Researcher: The target is an Immunity protein 45 domain-containing protein from Comamonadaceae: MSTKEPAIGGVKASWSPLSSWPSTLIYRGTVFRCLKAVWPYENVVDFMVVVDHESPCGFAFIVTTGYKAGHILVKLPVDARAPNAQALSTDWIIANWAYWIYPECPVECVRVIENYPSEVQIEDAALSAPRGLQMK

The starting nanobody, numbered sequentially, is: QVQLQESGGGSVQAGGSLRLSCVASGSTISDYAVDWYRQAPGKQRELVAGINYADVIIYGDFVKGRFTISRDNAKNTVYLQMDSLKPEDTAVYYCAARGRFFLAGNPEYWGHGTQVTVSS

Folding the sequences together gives this model.
Amino acid sequence: MSTKEPAIGGVKASWSPLSSWPSTLIYRGTVFRCLKAVWPYENVVDFMVVVDHESPCGFAFIVTTGYKAGHILVKLPVDARAPNAQALSTDWIIANWAYWIYPECPVECVRVIENYPSEVQIEDAALSAPRGLQMK
Amino acid sequence: QVQLQESGGGSVQAGGSLRLSCVASGSTISDYAVDWYRQAPGKQRELVAGINYADVIIYGDFVKGRFTISRDNAKNTVYLQMDSLKPEDTAVYYCAARGRFFLAGNPEYWGHGTQVTVSS
């Protein structure tokens, strides 16, 4: 019989469907992974929510994958912002995905993670710490 | 660079119909999200309808059922069919285009506007 105790760590760093995202809010740093993308460049693309004080809603999406990485995808209208929050409305994003964000990827093919994972694998020579780094 | 020219405005009695046209030059209109906005004197500009490059259509909340947006790619034109017009629809109507990126509510290109006047 599995226990009812919370999992160690309590926080999942995994992708979840946008259509069933558990929070009513989407914060800066959130990543949308689109499992369908425009040919011929990429089959999968990611967009990240960033703060943009010049956007009507205070946020924009930037492309974080592929040859278009670093481009602003979209600056959303004021209605995208959740009332009285420093966040986007999940319901608005789902309802307005196809018109405002990225119709090439249906909402049901979008996965969400709160942030990119920050873990680095030691065995990756390209990411190895500089000589002399103190790992206590 | 895209240039947009509206036409089809005018005066009509309440309950009447008008069809607005937005003809584009300098680029292919189907590569853009094209919106119709309106602005009455003393009021903020508001979205009426939009059709994007993937043929997704939206309407402002006040418009449902009365207006229809469409695009004719052969004529490089977007239309707004306005039926069951009411006096509160009186405004200058603007066609605006937003590129595929930078679609935030700041269109890159605007037409000059066409007046629609609806009498009681």

Modeller: All structures and binding outcomes here are computed, not measured.

Researcher: The first mutant combines G50F and V56F in CDR2. Binder Gly50 grazes target Tyr99, and Val56 rests against target Ala98 and Tyr99. What happens?

Modeller: The pair is predicted to be severely damaging, with no reliable binding pose. One or both rings may crowd target Tyr99.

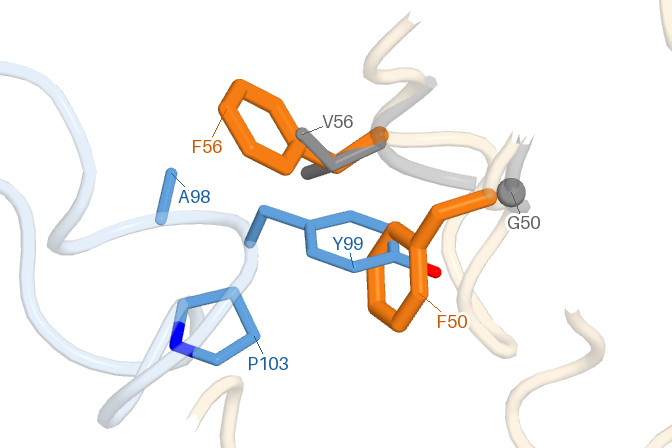
G50F and V56F near target Ala98, Tyr99 and Pro103, designs superimposed, with old side chains gray, new ones orange and target residues blue. Here and below, any dashes link polar atoms that lie close in one sampled model; the text goes by what most predictions agree on, which may be fewer bonds.

Researcher: And G50F alone, beside that same target tyrosine?

Modeller: It is a far poorer predicted binder than the starting design, again without a credible pose. Glycine probably leaves room that a ring cannot fit into.

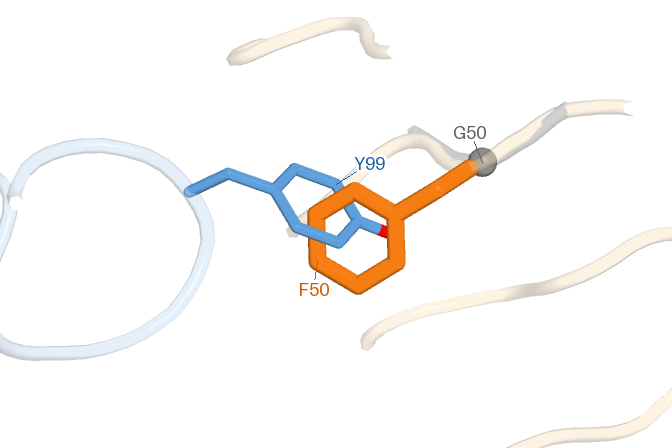
G50F beside target Tyr99, designs superimposed.

Researcher: What about A104D in CDR3, where the alanine brushes target Val74 and Lys75?

Modeller: This is expected to help, and the mutant becomes the template for further swaps. The pose shifts and Asp104 hydrogen-bonds to target His71, while binder Ile58 meets target Trp100 and binder Phe102 meets target Trp39. The polar partner and the repositioning may both contribute.

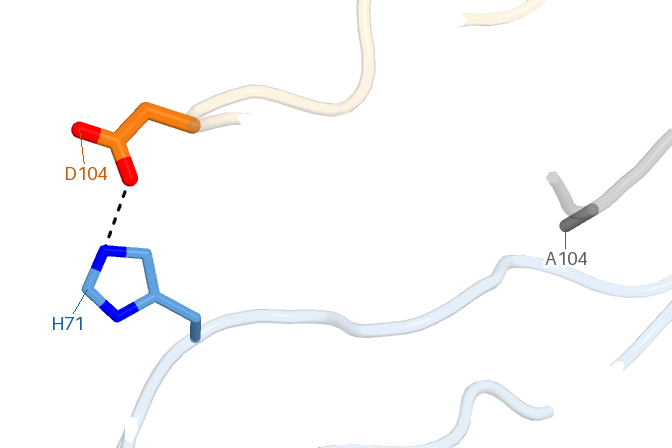
A104D with target His71, designs superimposed.

Researcher: How do N106Y and P107G fare in CDR3? Asn106 hydrogen-bonds to the backbone of target Ile72, and Pro107 has no lasting contact.

Modeller: Together they are predicted to be advantageous, and both join the template. Tyr106 lies against target Ile72, Val74 and Lys75, while Gly107 stays clear. Broad nonpolar packing may outweigh the lost hydrogen bond, though glycine's flexibility could also matter.

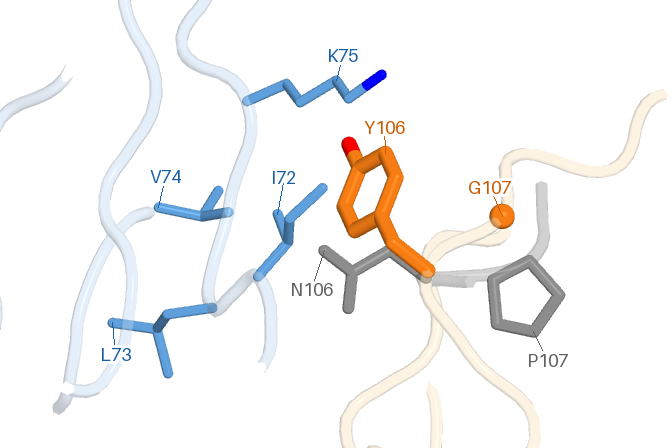
N106Y and P107G with target Ile72, Leu73, Val74 and Lys75.

Researcher: Consider G50E with R98S. Gly50 skims target Tyr99, and Arg98 in CDR3 leans on target Trp100.

Modeller: That is expected to hurt badly, and no dependable pose emerges. Glutamate may crowd position 50, and serine is probably too short to cover the tryptophan, but their effects cannot be separated.

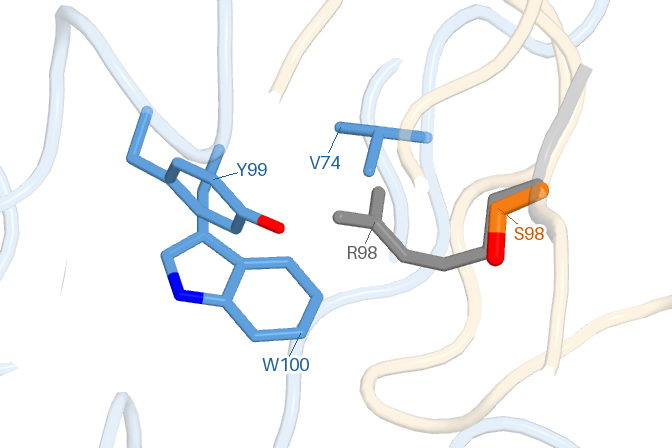
R98S near target Val74, Tyr99 and Trp100, designs superimposed.

Researcher: What does F102S do? This CDR3 phenylalanine sits against target Trp39.

Modeller: It is predicted to be tolerated, with no clear change, so the template stays. Ser102 only brushes target His71, and binder Tyr53 loses its contacts with target Glu104. The ring seems dispensable, though the contacts don't explain why these losses cost so little.

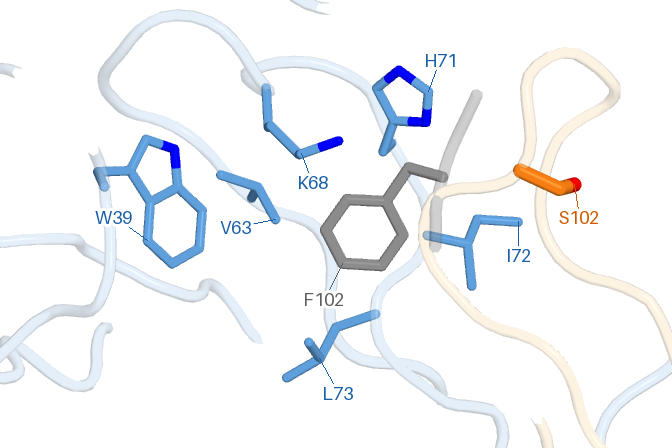
F102S among target Trp39, Val63, Lys68, His71, Ile72 and Leu73.

Researcher: And N52Y with R98I? Asn52 in CDR2 hydrogen-bonds to the backbone of target Ala98 and Tyr99 and presses against that tyrosine; Arg98 contacts target Trp100.

Modeller: Predicted binding is much poorer, with no trustworthy pose. Tyrosine probably cannot reproduce the small amide's hydrogen bonds, and isoleucine lacks arginine's reach and charge. Either could be responsible.

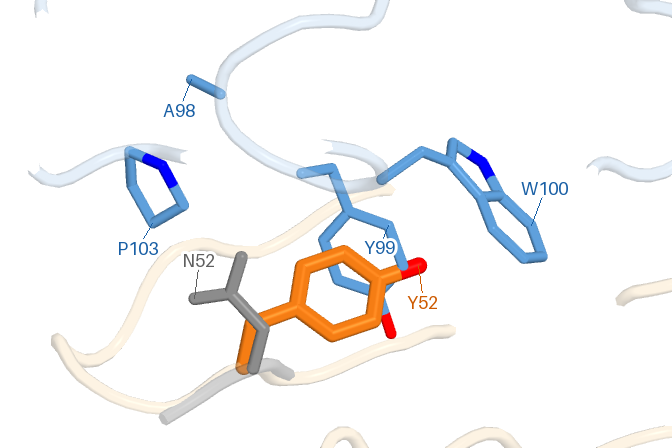
N52Y near target Ala98, Tyr99, Trp100 and Pro103, designs superimposed.

Researcher: Take G50Y with Y106W. Gly50 lightly touches target Tyr99, and Tyr106 covers target Ile72, Val74 and Lys75.

Modeller: The combination is predicted to be very harmful, and its pose is uncertain. As with the other large replacements for Gly50, crowding could suffice, so this says little about Trp106.

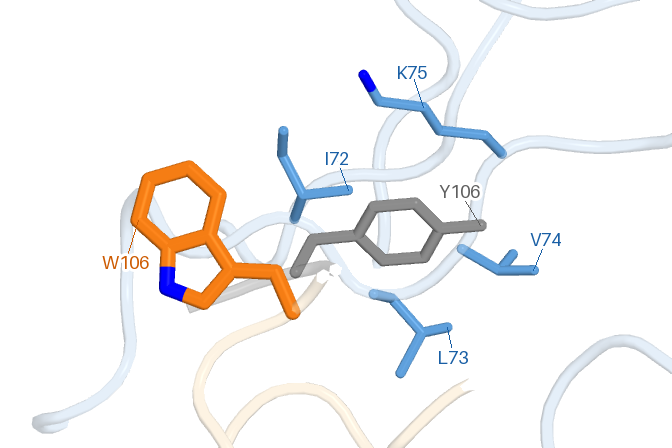
Y106W near target Ile72, Leu73, Val74 and Lys75, designs superimposed.

Researcher: What about G99A and F101P in CDR3? In the template, neither old residue keeps a steady hold on the target.

Modeller: This mutant is a better predicted binder and becomes the template. Pro101 nestles against target Trp39, Leu73 and Tyr102, while Ala99 makes no persistent contact. Proline's ring suits aromatic neighbours, and both swaps may stiffen the loop, so the credit cannot be divided.

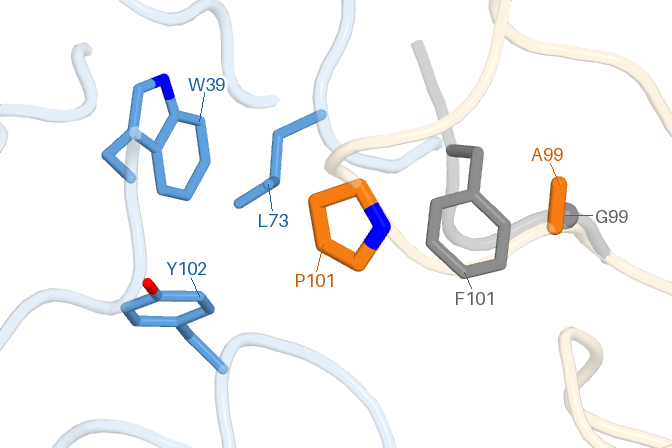
F101P and G99A with target Trp39, Leu73 and Tyr102, designs superimposed.

Researcher: How does Y106A compare? The tyrosine now spans target Ile72, Leu73, Val74 and Lys75.

Modeller: It is expected to hurt. Ala106 loses that contact, and binder Pro101 leaves target Trp39 and Tyr102, although binder Phe102 picks up target Val63, His71 and Leu73. The tyrosine probably both covers the strand and positions the loop.

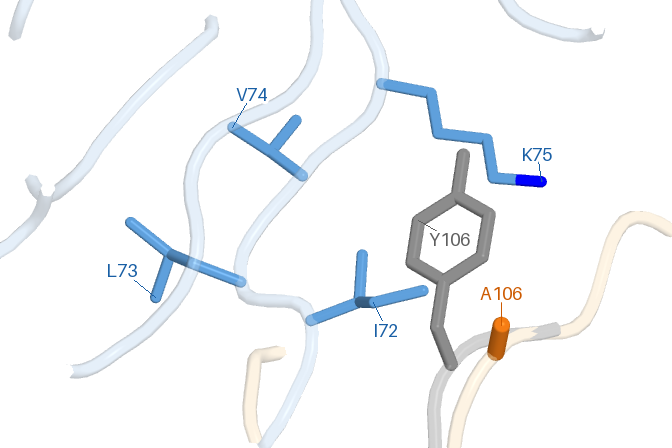
Y106A with target Ile72, Leu73, Val74 and Lys75.

Researcher: And Y53K in CDR2? Tyr53 lies against target Pro103 and Glu104 and hydrogen-bonds to the glutamate.

Modeller: The swap is predicted to be highly damaging. Despite its opposite charge, Lys53 scarcely reaches target Glu104. Binder Pro101 also loses target Trp39 and Tyr102, while binder Phe102 gains a backbone hydrogen bond to target Lys68. Charge seemingly cannot replace the ring's packing.

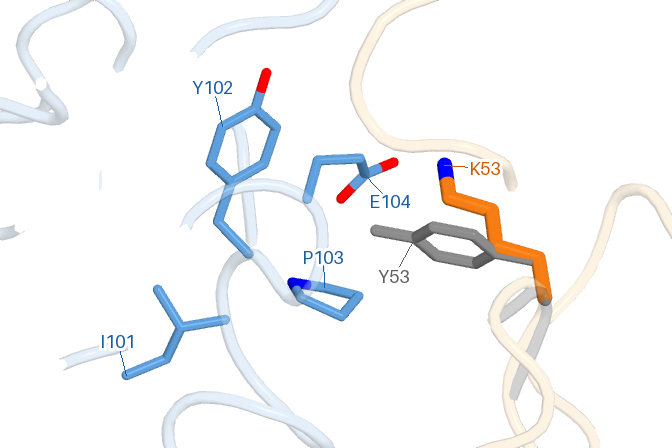
Y53K with target Ile101, Tyr102, Pro103 and Glu104.

Researcher: Suppose I51S accompanies N52Y in CDR2. Ile51 makes a backbone hydrogen bond with target Tyr99, and Asn52 bonds to the backbone of target Ala98 and Tyr99.

Modeller: They give a far poorer predicted binder with no convincing pose. Both mutants carrying N52Y behave this way, which casts suspicion on it without isolating it. Serine might also weaken the loop's internal packing.

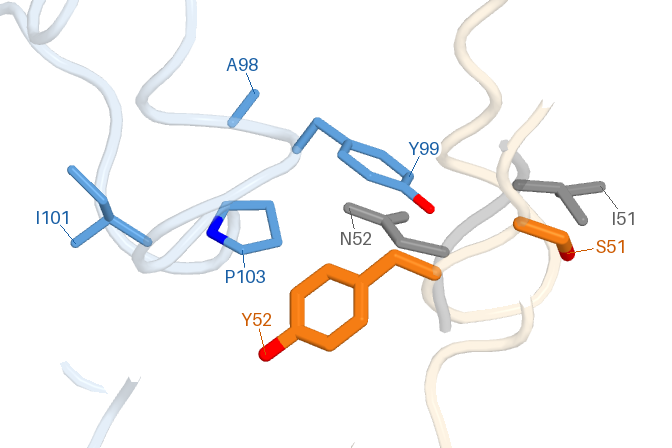
N52Y and I51S near target Ala98, Tyr99, Ile101 and Pro103, designs superimposed.

Researcher: What of Y53M with G105Y? Tyr53 engages target Pro103 and Glu104, and Gly105 in CDR3 grazes target His71.

Modeller: These are expected to hurt greatly. Met53 finds no stable contact, Tyr105 still only grazes the histidine, and binder Pro101 loses target Tyr102. Losing the ring at 53 is a plausible cause, though Tyr105 may contribute.

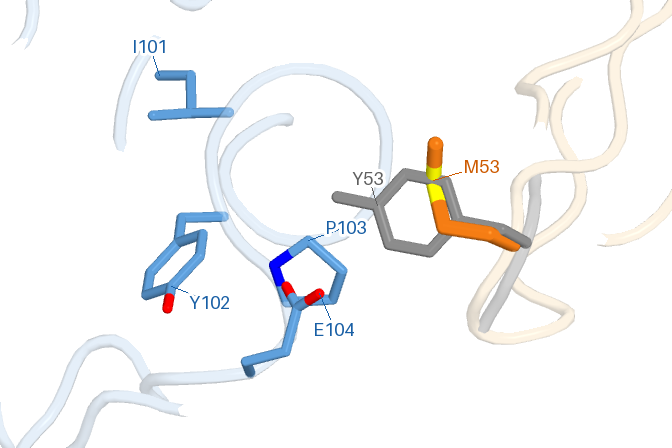
Y53M with target Ile101, Tyr102, Pro103 and Glu104.

Researcher: And Y53R with P101M? Tyr53 meets target Pro103 and Glu104, while Pro101 touches target Trp39, Leu73 and Tyr102.

Modeller: The pair is predicted to be harmful. Arg53 forms a salt bridge with target Glu104 but misses Pro103, and Met101 keeps target Trp39 and Leu73 but not Tyr102. The salt bridge apparently cannot offset the packing lost across both sites.

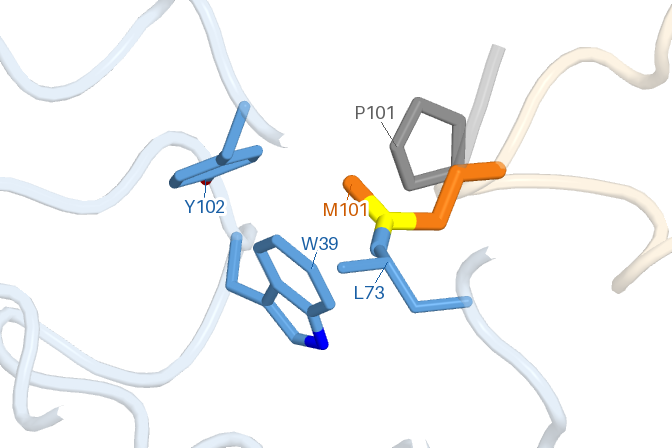
P101M with target Trp39, Leu73 and Tyr102.

Researcher: What happens with D35K in CDR1? Asp35 touches and hydrogen-bonds to target Tyr99.

Modeller: It is predicted to be strongly damaging. Lys35 lies against target Tyr99 and Trp100 without that hydrogen bond. The backbone bond to Tyr99 passes from binder Ile51 to Val34, and binder Arg98 trades packing on target Trp100 for a bond to its backbone and contact with target Val74. A long, positive side chain probably disturbs a site suited to a short acceptor.

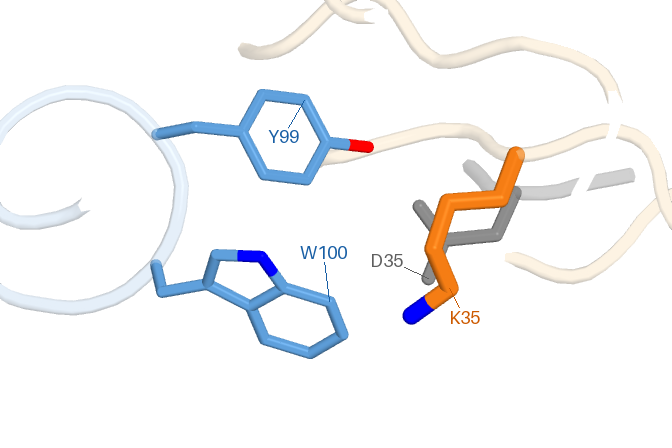
D35K with target Tyr99 and Trp100.

Researcher: How about V56I with Y106I? Val56 contacts target Ala98 and Tyr99, and Tyr106 covers target Ile72 through Lys75.

Modeller: This is a poorer predicted binder. Ile56 keeps valine's contacts, but Ile106 has no steady partner. That resembles Ala106 and suggests the missing ring is responsible, though neither swap is isolated.

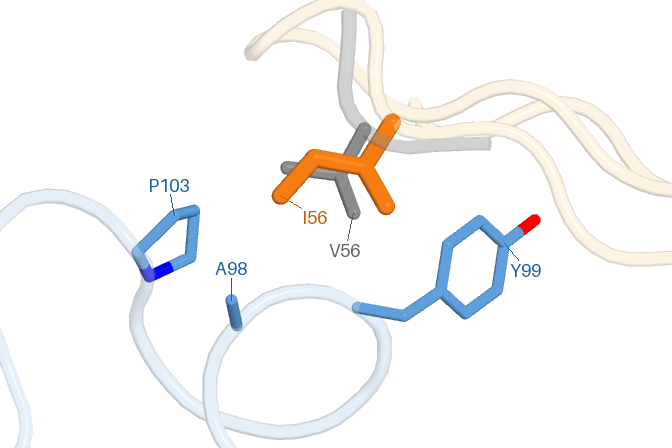
V56I with target Ala98, Tyr99 and Pro103.

Researcher: Which design is best overall?

Modeller: The template carrying G99A, F101P, A104D, N106Y and P107G is a far better predicted binder than the start, with a confidently modelled interface. Its sequence is: QVQLQESGGGSVQAGGSLRLSCVASGSTISDYAVDWYRQAPGKQRELVAGINYADVIIYGDFVKGRFTISRDNAKNTVYLQMDSLKPEDTAVYYCAARARPFLDGYGEYWGHGTQVTVSS

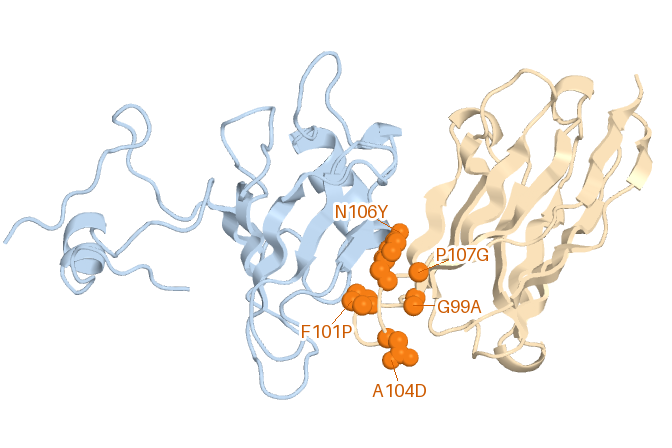
The final complex, with the target pale blue, the binder pale orange and changed side chains as orange spheres.

Researcher: What does this target want from a binder?

Modeller: The predictions favor a close fit around target Tyr99, with short hydrogen-bonding side chains at binder positions 35 and 52, glycine at 50, Ile51's backbone bond, and nonpolar packing from Val56 and Ile58. Binder Tyr53 and Ala54 cover target Pro103, with the tyrosine also bonding to target Glu104, and binder Arg98 rests on target Trp100.

In CDR3 they favor proline at 101, alongside Ala99, against target Trp39, Leu73 and Tyr102, and tyrosine at 106, alongside Gly107, across target Ile72 through Lys75. Binder Asp104 is predicted to be helpful, although its bond to target His71 is not among the final contacts, and position 102 tolerates serine. The predictions argue against bulk at 50, lysine at 35, giving up the tyrosines at 53 and 106, and, less certainly, a large ring at 52.